# Swapping side chains in a minibinder against a DUF3368 protein

The binder covered a mostly helical surface of the DUF3368 domain-containing protein from candidate division MSBL1, where nonpolar patches lay among charged side chains and exposed loops. Every structure, gain, loss and tie described here was computed rather than measured.

Target sequence: MKDSRTFIDASTIIALASIGELNFLKKIFEEINITPHVRSEILVENYPETNRISEAIGEWMKVIEINENNLKKYEKHGLGKGESSIIDIARKDDRLVLDDPVARNVAKVNGLNFTGLIGLIVEASHAGLISSERGKKILDKLSSSDFRMTSELYNWAIKRL

Starting binder sequence: SLLERFIEVADFSEEPSSLEELLEKAEQYISDAAAVIREHLEENGSISDDDELEIFEMAQDLSSLLERQARRLAQ

This is the structural model for those sequences.
């Protein structure tokens, strides 16, 4: 097996947990990777699936150690420590799931492989991991939440399920 | 992919130091992105579903970055 890892930032995890859909990540990935800063961000909030996040850590969400000294260079971009830590440790063959626009921009400039949650949902539907009906349900919940999604992106995704 | 080509034409990784610099970066980004999309259409005759996703996500990201930076600089 190629040593490809999937890293997911806090905003993606929080978005899914906030709408009760954290299990979507477990369903499409055998395991995911987070950093200590991402862990701290997702455990501080009190939202519908806080207990499920705690259970996932150590089961299918692996915490990957980082070098704190490397993170200072990302402060000039206004990037949070969670996102900075993911971008710092990522290799070009890792898969990143990033939904913060600053993090996505920095990852793009560094040539890293990433996708957003909306693209991931459509991909999962096309791969048969979720039904189109299930994908629509998740997208509708996201559209009604604090998750940032333009009507154009939503309409694109609905049509592609 | 269009995303890979966009990496080469625009860089918002450094925060602008003024609203004037923000506007200059935004104008350059839009111009470069338009050129990449135009060139892609000339070469391929159409855009794929994956290309459309990249375009819509790019537009959403640019809007968010401009809004965030404008708020930061206005403080």
């Amino acid at each position: 097996m190629k040593d490809s890892r999937t890293f997911i930032d806090a905003s993606t995890i929080i978005a899914l947990a906030s709408i009760g859909e954290l299990n979507f990540l477990k369903k499409i990935f055998e395991e995911i990777n987070i950093t200590p800063h991402v862990r701290s961000e997702i455990l501080v909030e009190n939202y519908p699936e806080t207990n499920r996040i705690s259970e996932a850590i150590g089961e299918w969400m692996k915490v990957i150690e980082i070098n704190e000294n490397n993170l200072k260079k990302y402060e000039k971009h206004g990037l949070g420590k969670g996102e900075s830590s993911i971008i710092d440790i990522a290799r070009k063959d890792d898969r990143l799931v990033l939904d913060d626009p600053v993090a996505r921009n920095v990852a793009k400039v560094n040539g890293l492989n990433f996708t957003g949650l909306i693209g991931l949902i459509v991909e999962a539907s096309h791969a048969g991991l979720i039904s189109s009906e299930r994908g629509k349900k998740i997208l509708d919940k996201l559209s009604s939440s604090d998750f940032r999604m333009t009507s154009e992106l939503y309409n694109w995704a609905i049509k592609r399920l | 992919s269009l995303l890979e080509r966009f990496i080469e034409v625009a860089d918002f990784s450094e925060e602008p130091s003024s609203l004037e610099e923000l506007l200059e970066k935004a104008e350059q980004y839009i111009s470069d992105a338009a050129a990449v999309i135009r060139e892609h259409l000339e070469e391929n005759g159409s855009i794929s579903d994956d290309d459309e996703l990249e375009i819509f996500e790019m537009a959403q990201d640019l809007s968010s970055l401009l809004e965030r930076q404008a708020r930061r600089l206005a403080q």

The binder had 75 residues, and every target residue named here is numbered 76 or higher. The binder's third helix ran from the target's Trp156 and Leu153 toward Pro101 and Arg148, while its first helix and the following loop reached Lys108 and His77. Each trial altered the template, meaning the best design so far, and was compared with it.

## Trial 1: Leu3 to Tyr, Glu14 to Asp

Swapping Leu3 to Tyr and Glu14 to Asp was predicted to be a wash. Leu3 had rested against the target's Lys108, whereas tyrosine met Phe114 and hydrogen-bonded to Arg104. Position 14 made no lasting contact either way. New contacts did not guarantee progress, and neither swap was kept.

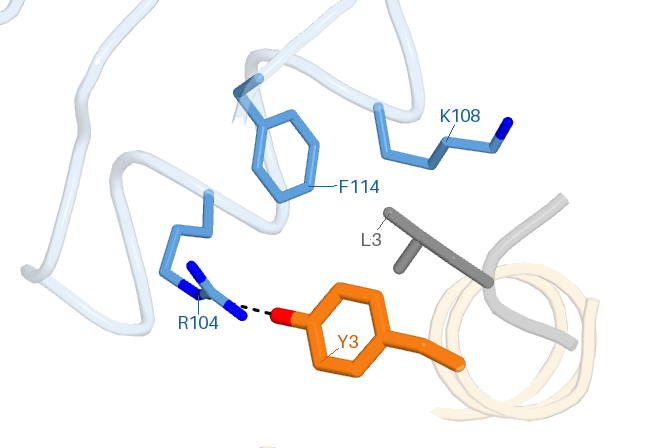
Leu3 to Tyr, with the old side chain gray, the new one orange, and target residues Arg104, Lys108 and Phe114 blue. Each close-up shows one of several predicted models, with close polar atoms joined by dashes; some don't hold up in repeat predictions, and the text doesn't count them.

## Trial 2: Leu53 to Thr, Ser64 to Leu

With Leu53 to Thr and Ser64 to Leu, the modelled hold was looser than the template's. Leu53 had lain against the target's Gly119 and Trp156, and Ser64 against Pro101. The variant could not be placed reliably, so lost nonpolar contact at 53 and crowding at 64 were only possible explanations.

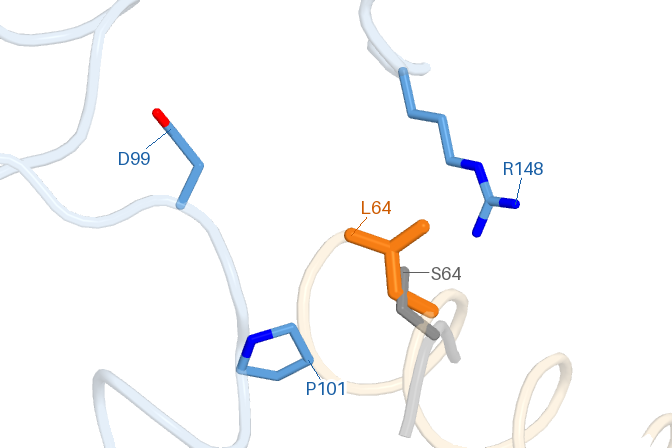
Ser64 to Leu beside target Asp99, Pro101 and Arg148.

## Trial 3: Glu57 to Asp, Gln60 to His

The computed effect of Glu57 to Asp and Gln60 to His on binding was strongly negative. Glu57 had formed a salt bridge with the target's Arg104, and Gln60 had hydrogen-bonded to the backbone of Arg148 and Thr150. A shorter acid or a rigid ring might miss those partners, though the new pose was uncertain.

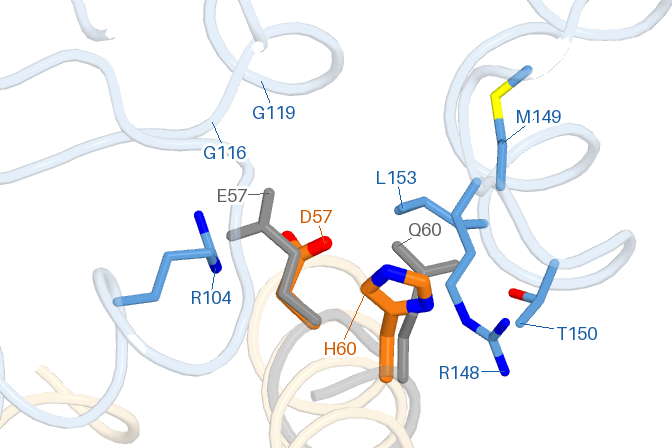
Glu57 to Asp and Gln60 to His, overlaid on the earlier pose, near target Arg104, Arg148 and Thr150.

## Trial 4: Ser13 to Asp, Leu53 to Phe

Ser13 to Asp with Leu53 to Phe was likely a draw. Phenylalanine kept leucine's target neighbours and added Leu153, while position 13 still hydrogen-bonded to His77, though no longer through backbone. The binder's Leu65 lost touch with Pro101. The template stayed unchanged.

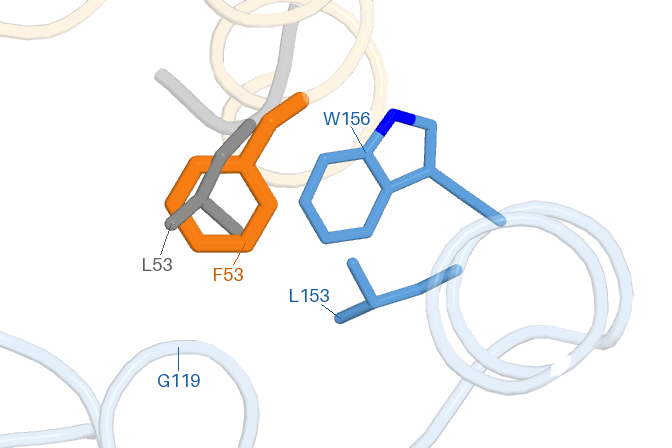
Leu53 to Phe beside target Gly119, Leu153 and Trp156.

## Trial 5: Glu14 to Tyr, Glu52 to Ile

Glu14 to Tyr and Glu52 to Ile loosened the predicted grip. Glu14 had lacked a steady partner, but Glu52 had made a hydrogen bond to the target's Trp156 and a salt bridge to Arg160. Isoleucine's side chain could supply neither, a plausible cost, although no dependable structure emerged.

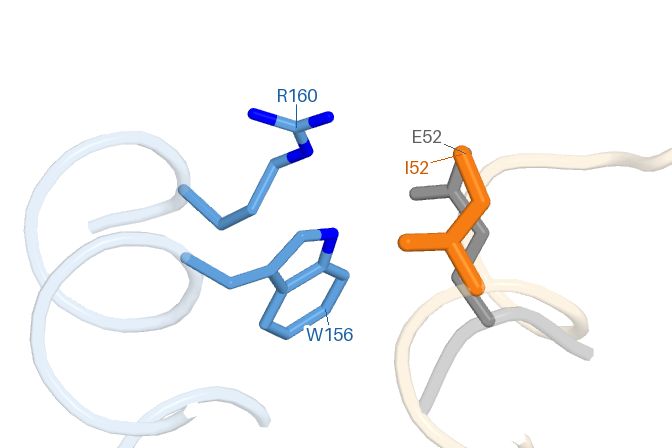
Glu52 to Ile beside target Trp156 and Arg160.

## Trial 6: Phe12 to Pro, Glu57 to Phe

Phe12 to Pro and Glu57 to Phe had a negative effect on modelled binding. Phe12 had only grazed the target's Asn105, while Glu57 had paired with Arg104. The variant's placement was unclear; losing that charge pair or constraining the loop with proline could have been responsible.

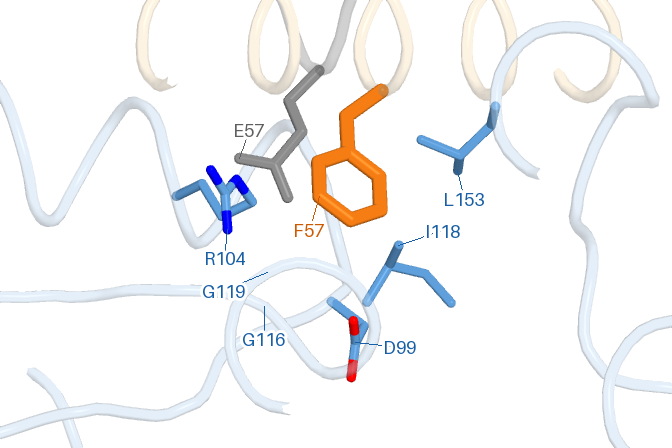
Glu57 to Phe near target Arg104, Ile118 and Leu153.

## Trial 7: Phe12 to Ile, Glu15 to Arg

Phe12 to Ile with Glu15 to Arg was likely a wash. Isoleucine settled against the target's Pro101 and Asn105, where phenylalanine had merely brushed Asn105, and position 15 still had no stable partner. The added contact brought no evident advantage, and both swaps were dropped.

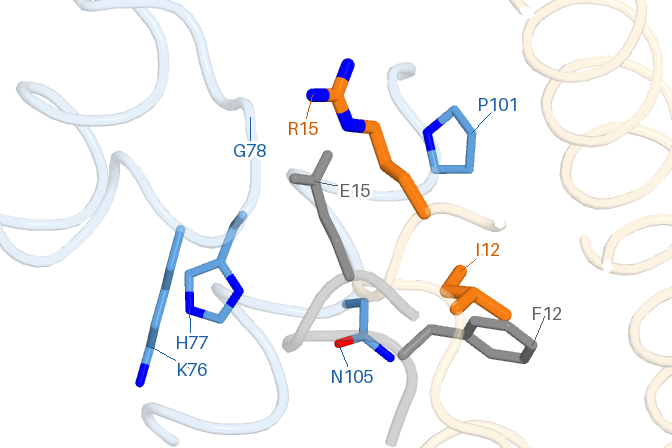
Phe12 to Ile and Glu15 to Arg near target His77, Gly78, Pro101 and Asn105.

## Trial 8: Glu14 to Gln, Ser63 to Trp

After Glu14 to Gln and Ser63 to Trp, the expected hold was neither firmer nor looser. Position 14 remained unengaged, and tryptophan, like serine, only skimmed the target's Arg148. The large ring apparently found little to cover, and the template stood.

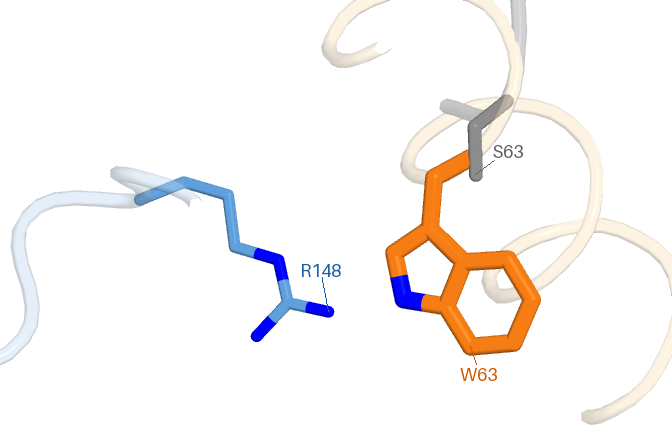
Ser63 to Trp beside target Arg148.

## Trial 9: Ile7 to Asp, Leu53 to Phe

The predicted effect of Ile7 to Asp and Leu53 to Phe on binding was positive, and both entered the template. Phe53 again reached the target's Leu153 as well as Gly119 and Trp156. Asp7 largely gave up isoleucine's contact with Lys108, but the binder's Phe6 now met that lysine, and Ala10 gained a backbone hydrogen bond to Asn105. The ring at 53 probably suited its nonpolar patch, yet it had only tied in trial 4, so it could not take sole credit.

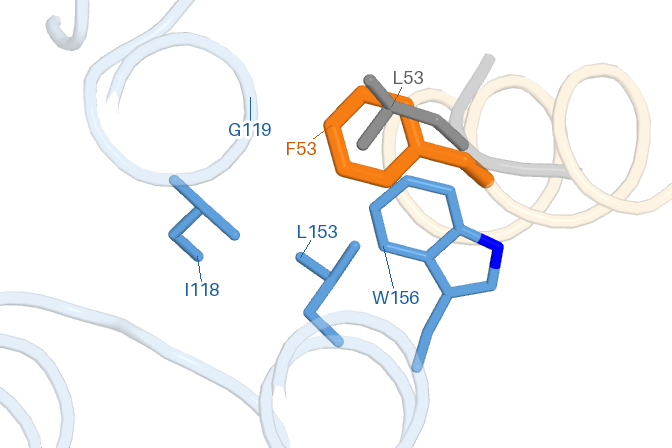
Leu53 to Phe among target Ile118, Gly119, Leu153 and Trp156.

## Trial 10: Asp50 to Ser, Phe56 to Ala

Asp50 to Ser with Phe56 to Ala was likely a major setback. Asp50 had scarcely reached the target's Trp156, whereas Phe56 had covered Glu152, Leu153 and Trp156. No trustworthy pose resulted, but reducing that ring to a methyl group seemed the likelier cause.

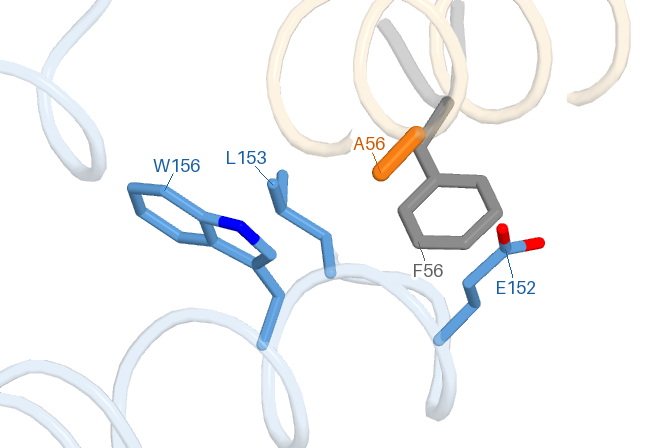
Phe56 to Ala beside target Glu152, Leu153 and Trp156.

## Trial 11: Asp7 to Phe, Asp50 to Ser

With Asp7 to Phe and Asp50 to Ser, the computed hold was firmer, and this variant became the template. Where aspartate had grazed the target's Lys108, Phe7 nestled among Arg104, Asn105, Lys108 and Phe114. The long hydrocarbon stems of arginine and lysine plausibly cushioned the ring. The binder's Glu4 also gained a salt bridge to Lys108. Ser50 made no steady contact, but its presence here pointed further toward Phe56 to Ala as the trouble in trial 10.

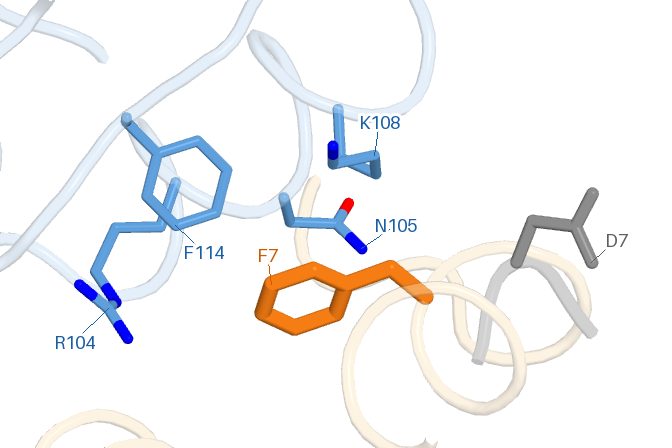
Asp7 to Phe, with the old binder overlaid on the new pose, among target Arg104, Asn105, Lys108 and Phe114.

## Trial 12: Asp61 to Glu, Ser63 to Asp

Asp61 to Glu and Ser63 to Asp had a sharply negative effect on predicted binding. Asp61 had touched the target's Pro101 and formed a salt bridge with Arg104, while Ser63 had hydrogen-bonded to Arg148. The new arrangement was unresolved, but placing acids near arginines was apparently not enough.

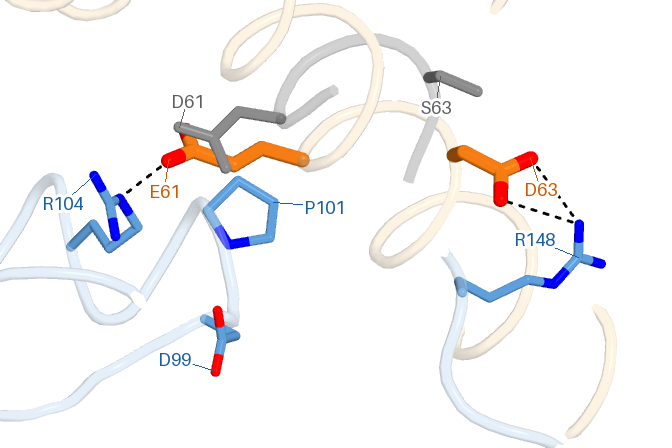
Asp61 to Glu and Ser63 to Asp near target Pro101, Arg104 and Arg148.

## Trial 13: Phe12 to Tyr, Asp49 to Ala

Phe12 to Tyr with Asp49 to Ala was likely a step backward. Tyrosine preserved the contacts Phe12 now made with the target's Pro101, Val102 and Asn105. Ala49 made a backbone hydrogen bond to Trp156 but lacked aspartate's salt bridge to Arg160, and the binder's Glu52 no longer leaned on Trp156. Those losses offered the readiest explanation.

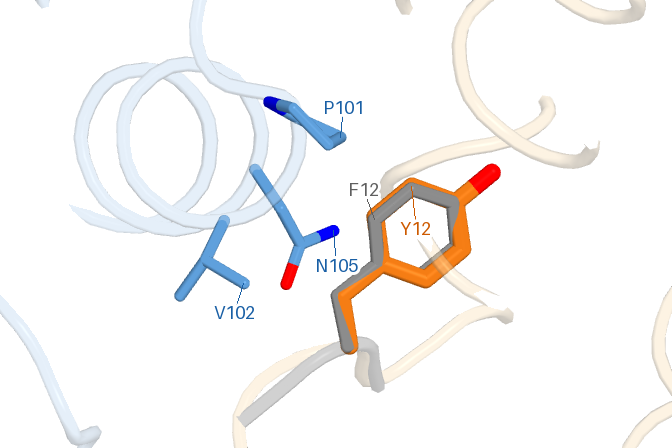
Phe12 to Tyr beside target Pro101, Val102 and Asn105.

## Trial 14: Phe12 to Glu, Ser13 to Pro

Phe12 to Glu and Ser13 to Pro left the modelled grip far looser. Phe12 had covered the target's Pro101, Val102 and Asn105, and Ser13 had adjoined His77. A charge on that partly nonpolar patch or a stiffened loop might have been to blame, though the binder's position was too uncertain to tell.

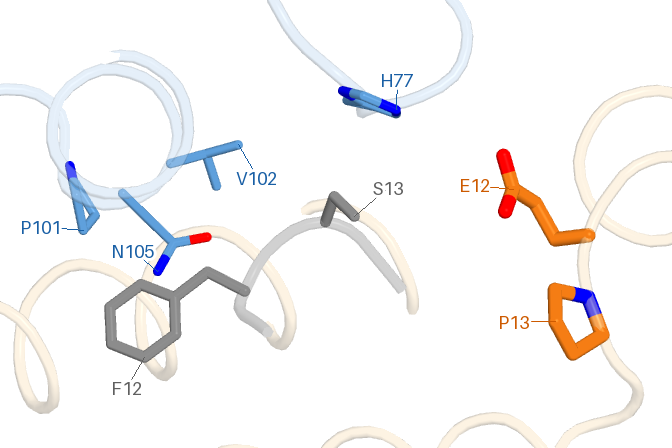
Phe12 to Glu and Ser13 to Pro, overlaid on the earlier pose, near target His77, Pro101, Val102 and Asn105.

## Trial 15: Asp61 to Glu, Ser64 to Phe

The expected effect of Asp61 to Glu and Ser64 to Phe on binding was strongly negative. Glu61 retained the contact with the target's Pro101 and the salt bridge to Arg104. Phe64 lay against Pro101 and Arg148 but lost serine's hydrogen bond to the latter. These modest changes did not explain so large a drop.

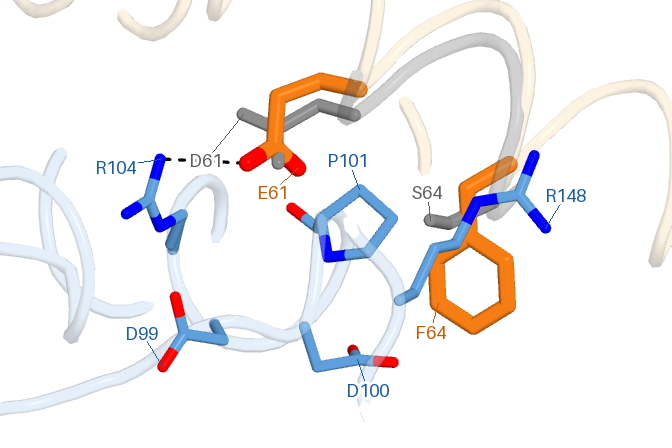
Asp61 to Glu and Ser64 to Phe near target Pro101, Arg104 and Arg148.

## Trial 16: Phe7 to Pro, Asp61 to Gln

Phe7 to Pro with Asp61 to Gln was likely a severe setback. Proline removed the ring beside the target's Lys108 and Phe114 and may have disrupted the binder's first helix. Neutral glutamine could not reproduce Asp61's salt bridge to Arg104. No reliable pose emerged, and either swap could have mattered.

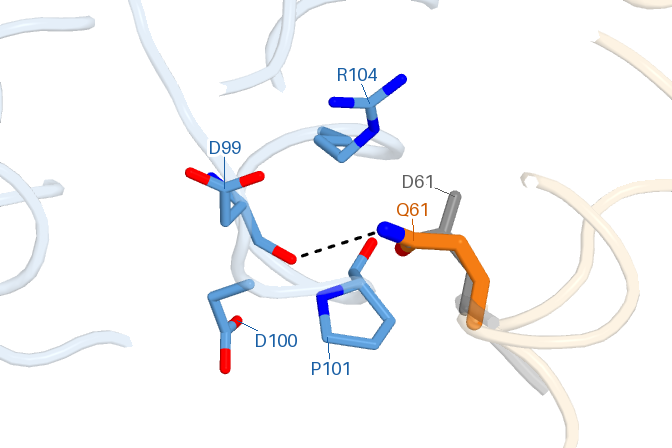
Asp61 to Gln near target Asp99, Asp100, Pro101 and Arg104.

## Trial 17: Phe53 to Leu, Arg72 to Tyr

With Phe53 to Leu and Arg72 to Tyr, the predicted hold was much looser than the template's. Leucine still met the target's Gly119 and Trp156 but no longer reached Leu153. Neither residue at 72 engaged the target steadily, which suggested that the ring at 53 mattered in this template.

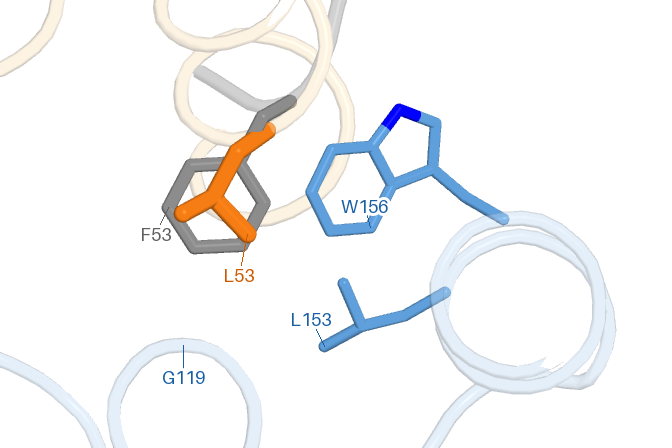
Phe53 to Leu beside target Gly119, Leu153 and Trp156.

## Trial 18: Glu15 to Leu, Ser64 to Thr

Glu15 to Leu and Ser64 to Thr had a positive effect on computed binding, and both joined the template. Leucine rested on the target's Gly78, which glutamate had only brushed. Threonine kept the contact with Pro101 and exchanged serine's hydrogen bond to Arg148 for close packing. Either swap, or both, may have helped by burying more nonpolar surface.

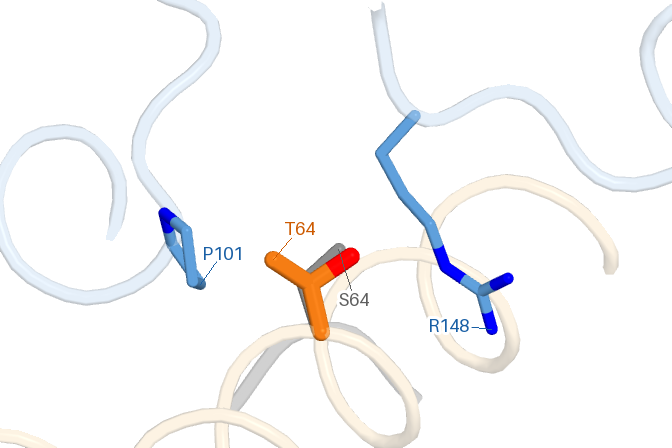
Ser64 to Thr beside target Pro101 and Arg148.

## Trial 19: Gln60 to Asn, Leu65 to Ala

Gln60 to Asn with Leu65 to Ala was likely a large setback. Asparagine, a carbon shorter, kept the hydrogen bond to the target's Thr150 backbone but lost its contacts with Arg148 and Met149. Ala65 still touched Pro101, as leucine had, so reduced reach at 60 seemed the more probable cause.

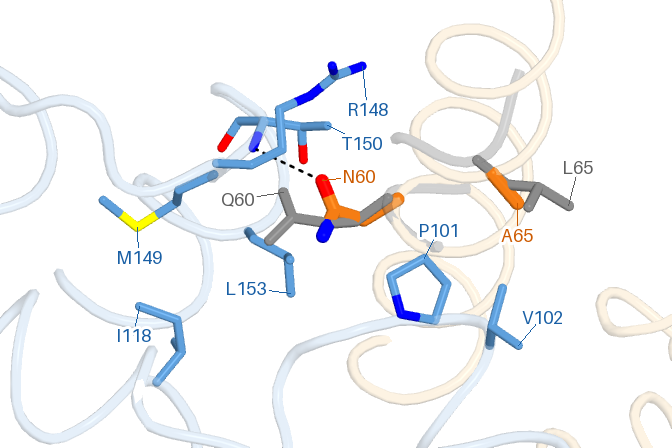
Gln60 to Asn and Leu65 to Ala near target Pro101, Arg148, Met149 and Thr150.

## The resulting design

The best design came from trial 18. It carried Ile7 to Phe, Glu15 to Leu, Asp50 to Ser, Leu53 to Phe and Ser64 to Thr, and was predicted to bind far better than the start, with a confidently modelled interface.

Final binder sequence: SLLERFFEVADFSELPSSLEELLEKAEQYISDAAAVIREHLEENGSISDSDEFEIFEMAQDLSTLLERQARRLAQ

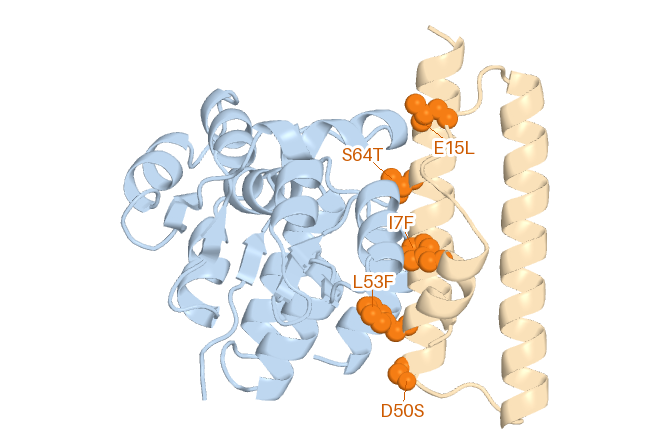
The whole final complex, with the target pale blue, the binder pale orange and side chains that differ from the start as orange spheres.

## What this target wants from a binder

The predictions favored phenylalanines at binder positions 53 and 56 over the target's Leu153 and Trp156, and another at 7 against Arg104, Asn105 and Lys108. In the binder's loop they favored nonpolar side chains at 12, facing Pro101, and perhaps at 15, facing Gly78.

The favored polar contacts appeared to depend on length as well as charge: glutamine at 60 to reach the backbone of Arg148 and Thr150, glutamate at 57 and aspartate at 61 for Arg104, and acids at 49 and 52 for Arg160. A small residue such as threonine suited position 64. The binder's Arg68 paired with Asp100 but was never varied.

Designs fared worse in prediction when they shrank the rings at 53 or 56, replaced Gln60 or those acids, put bulk at 64, or introduced proline at 7, 12 or 13. Because the swaps came in pairs, each of these single-position preferences remained an inference.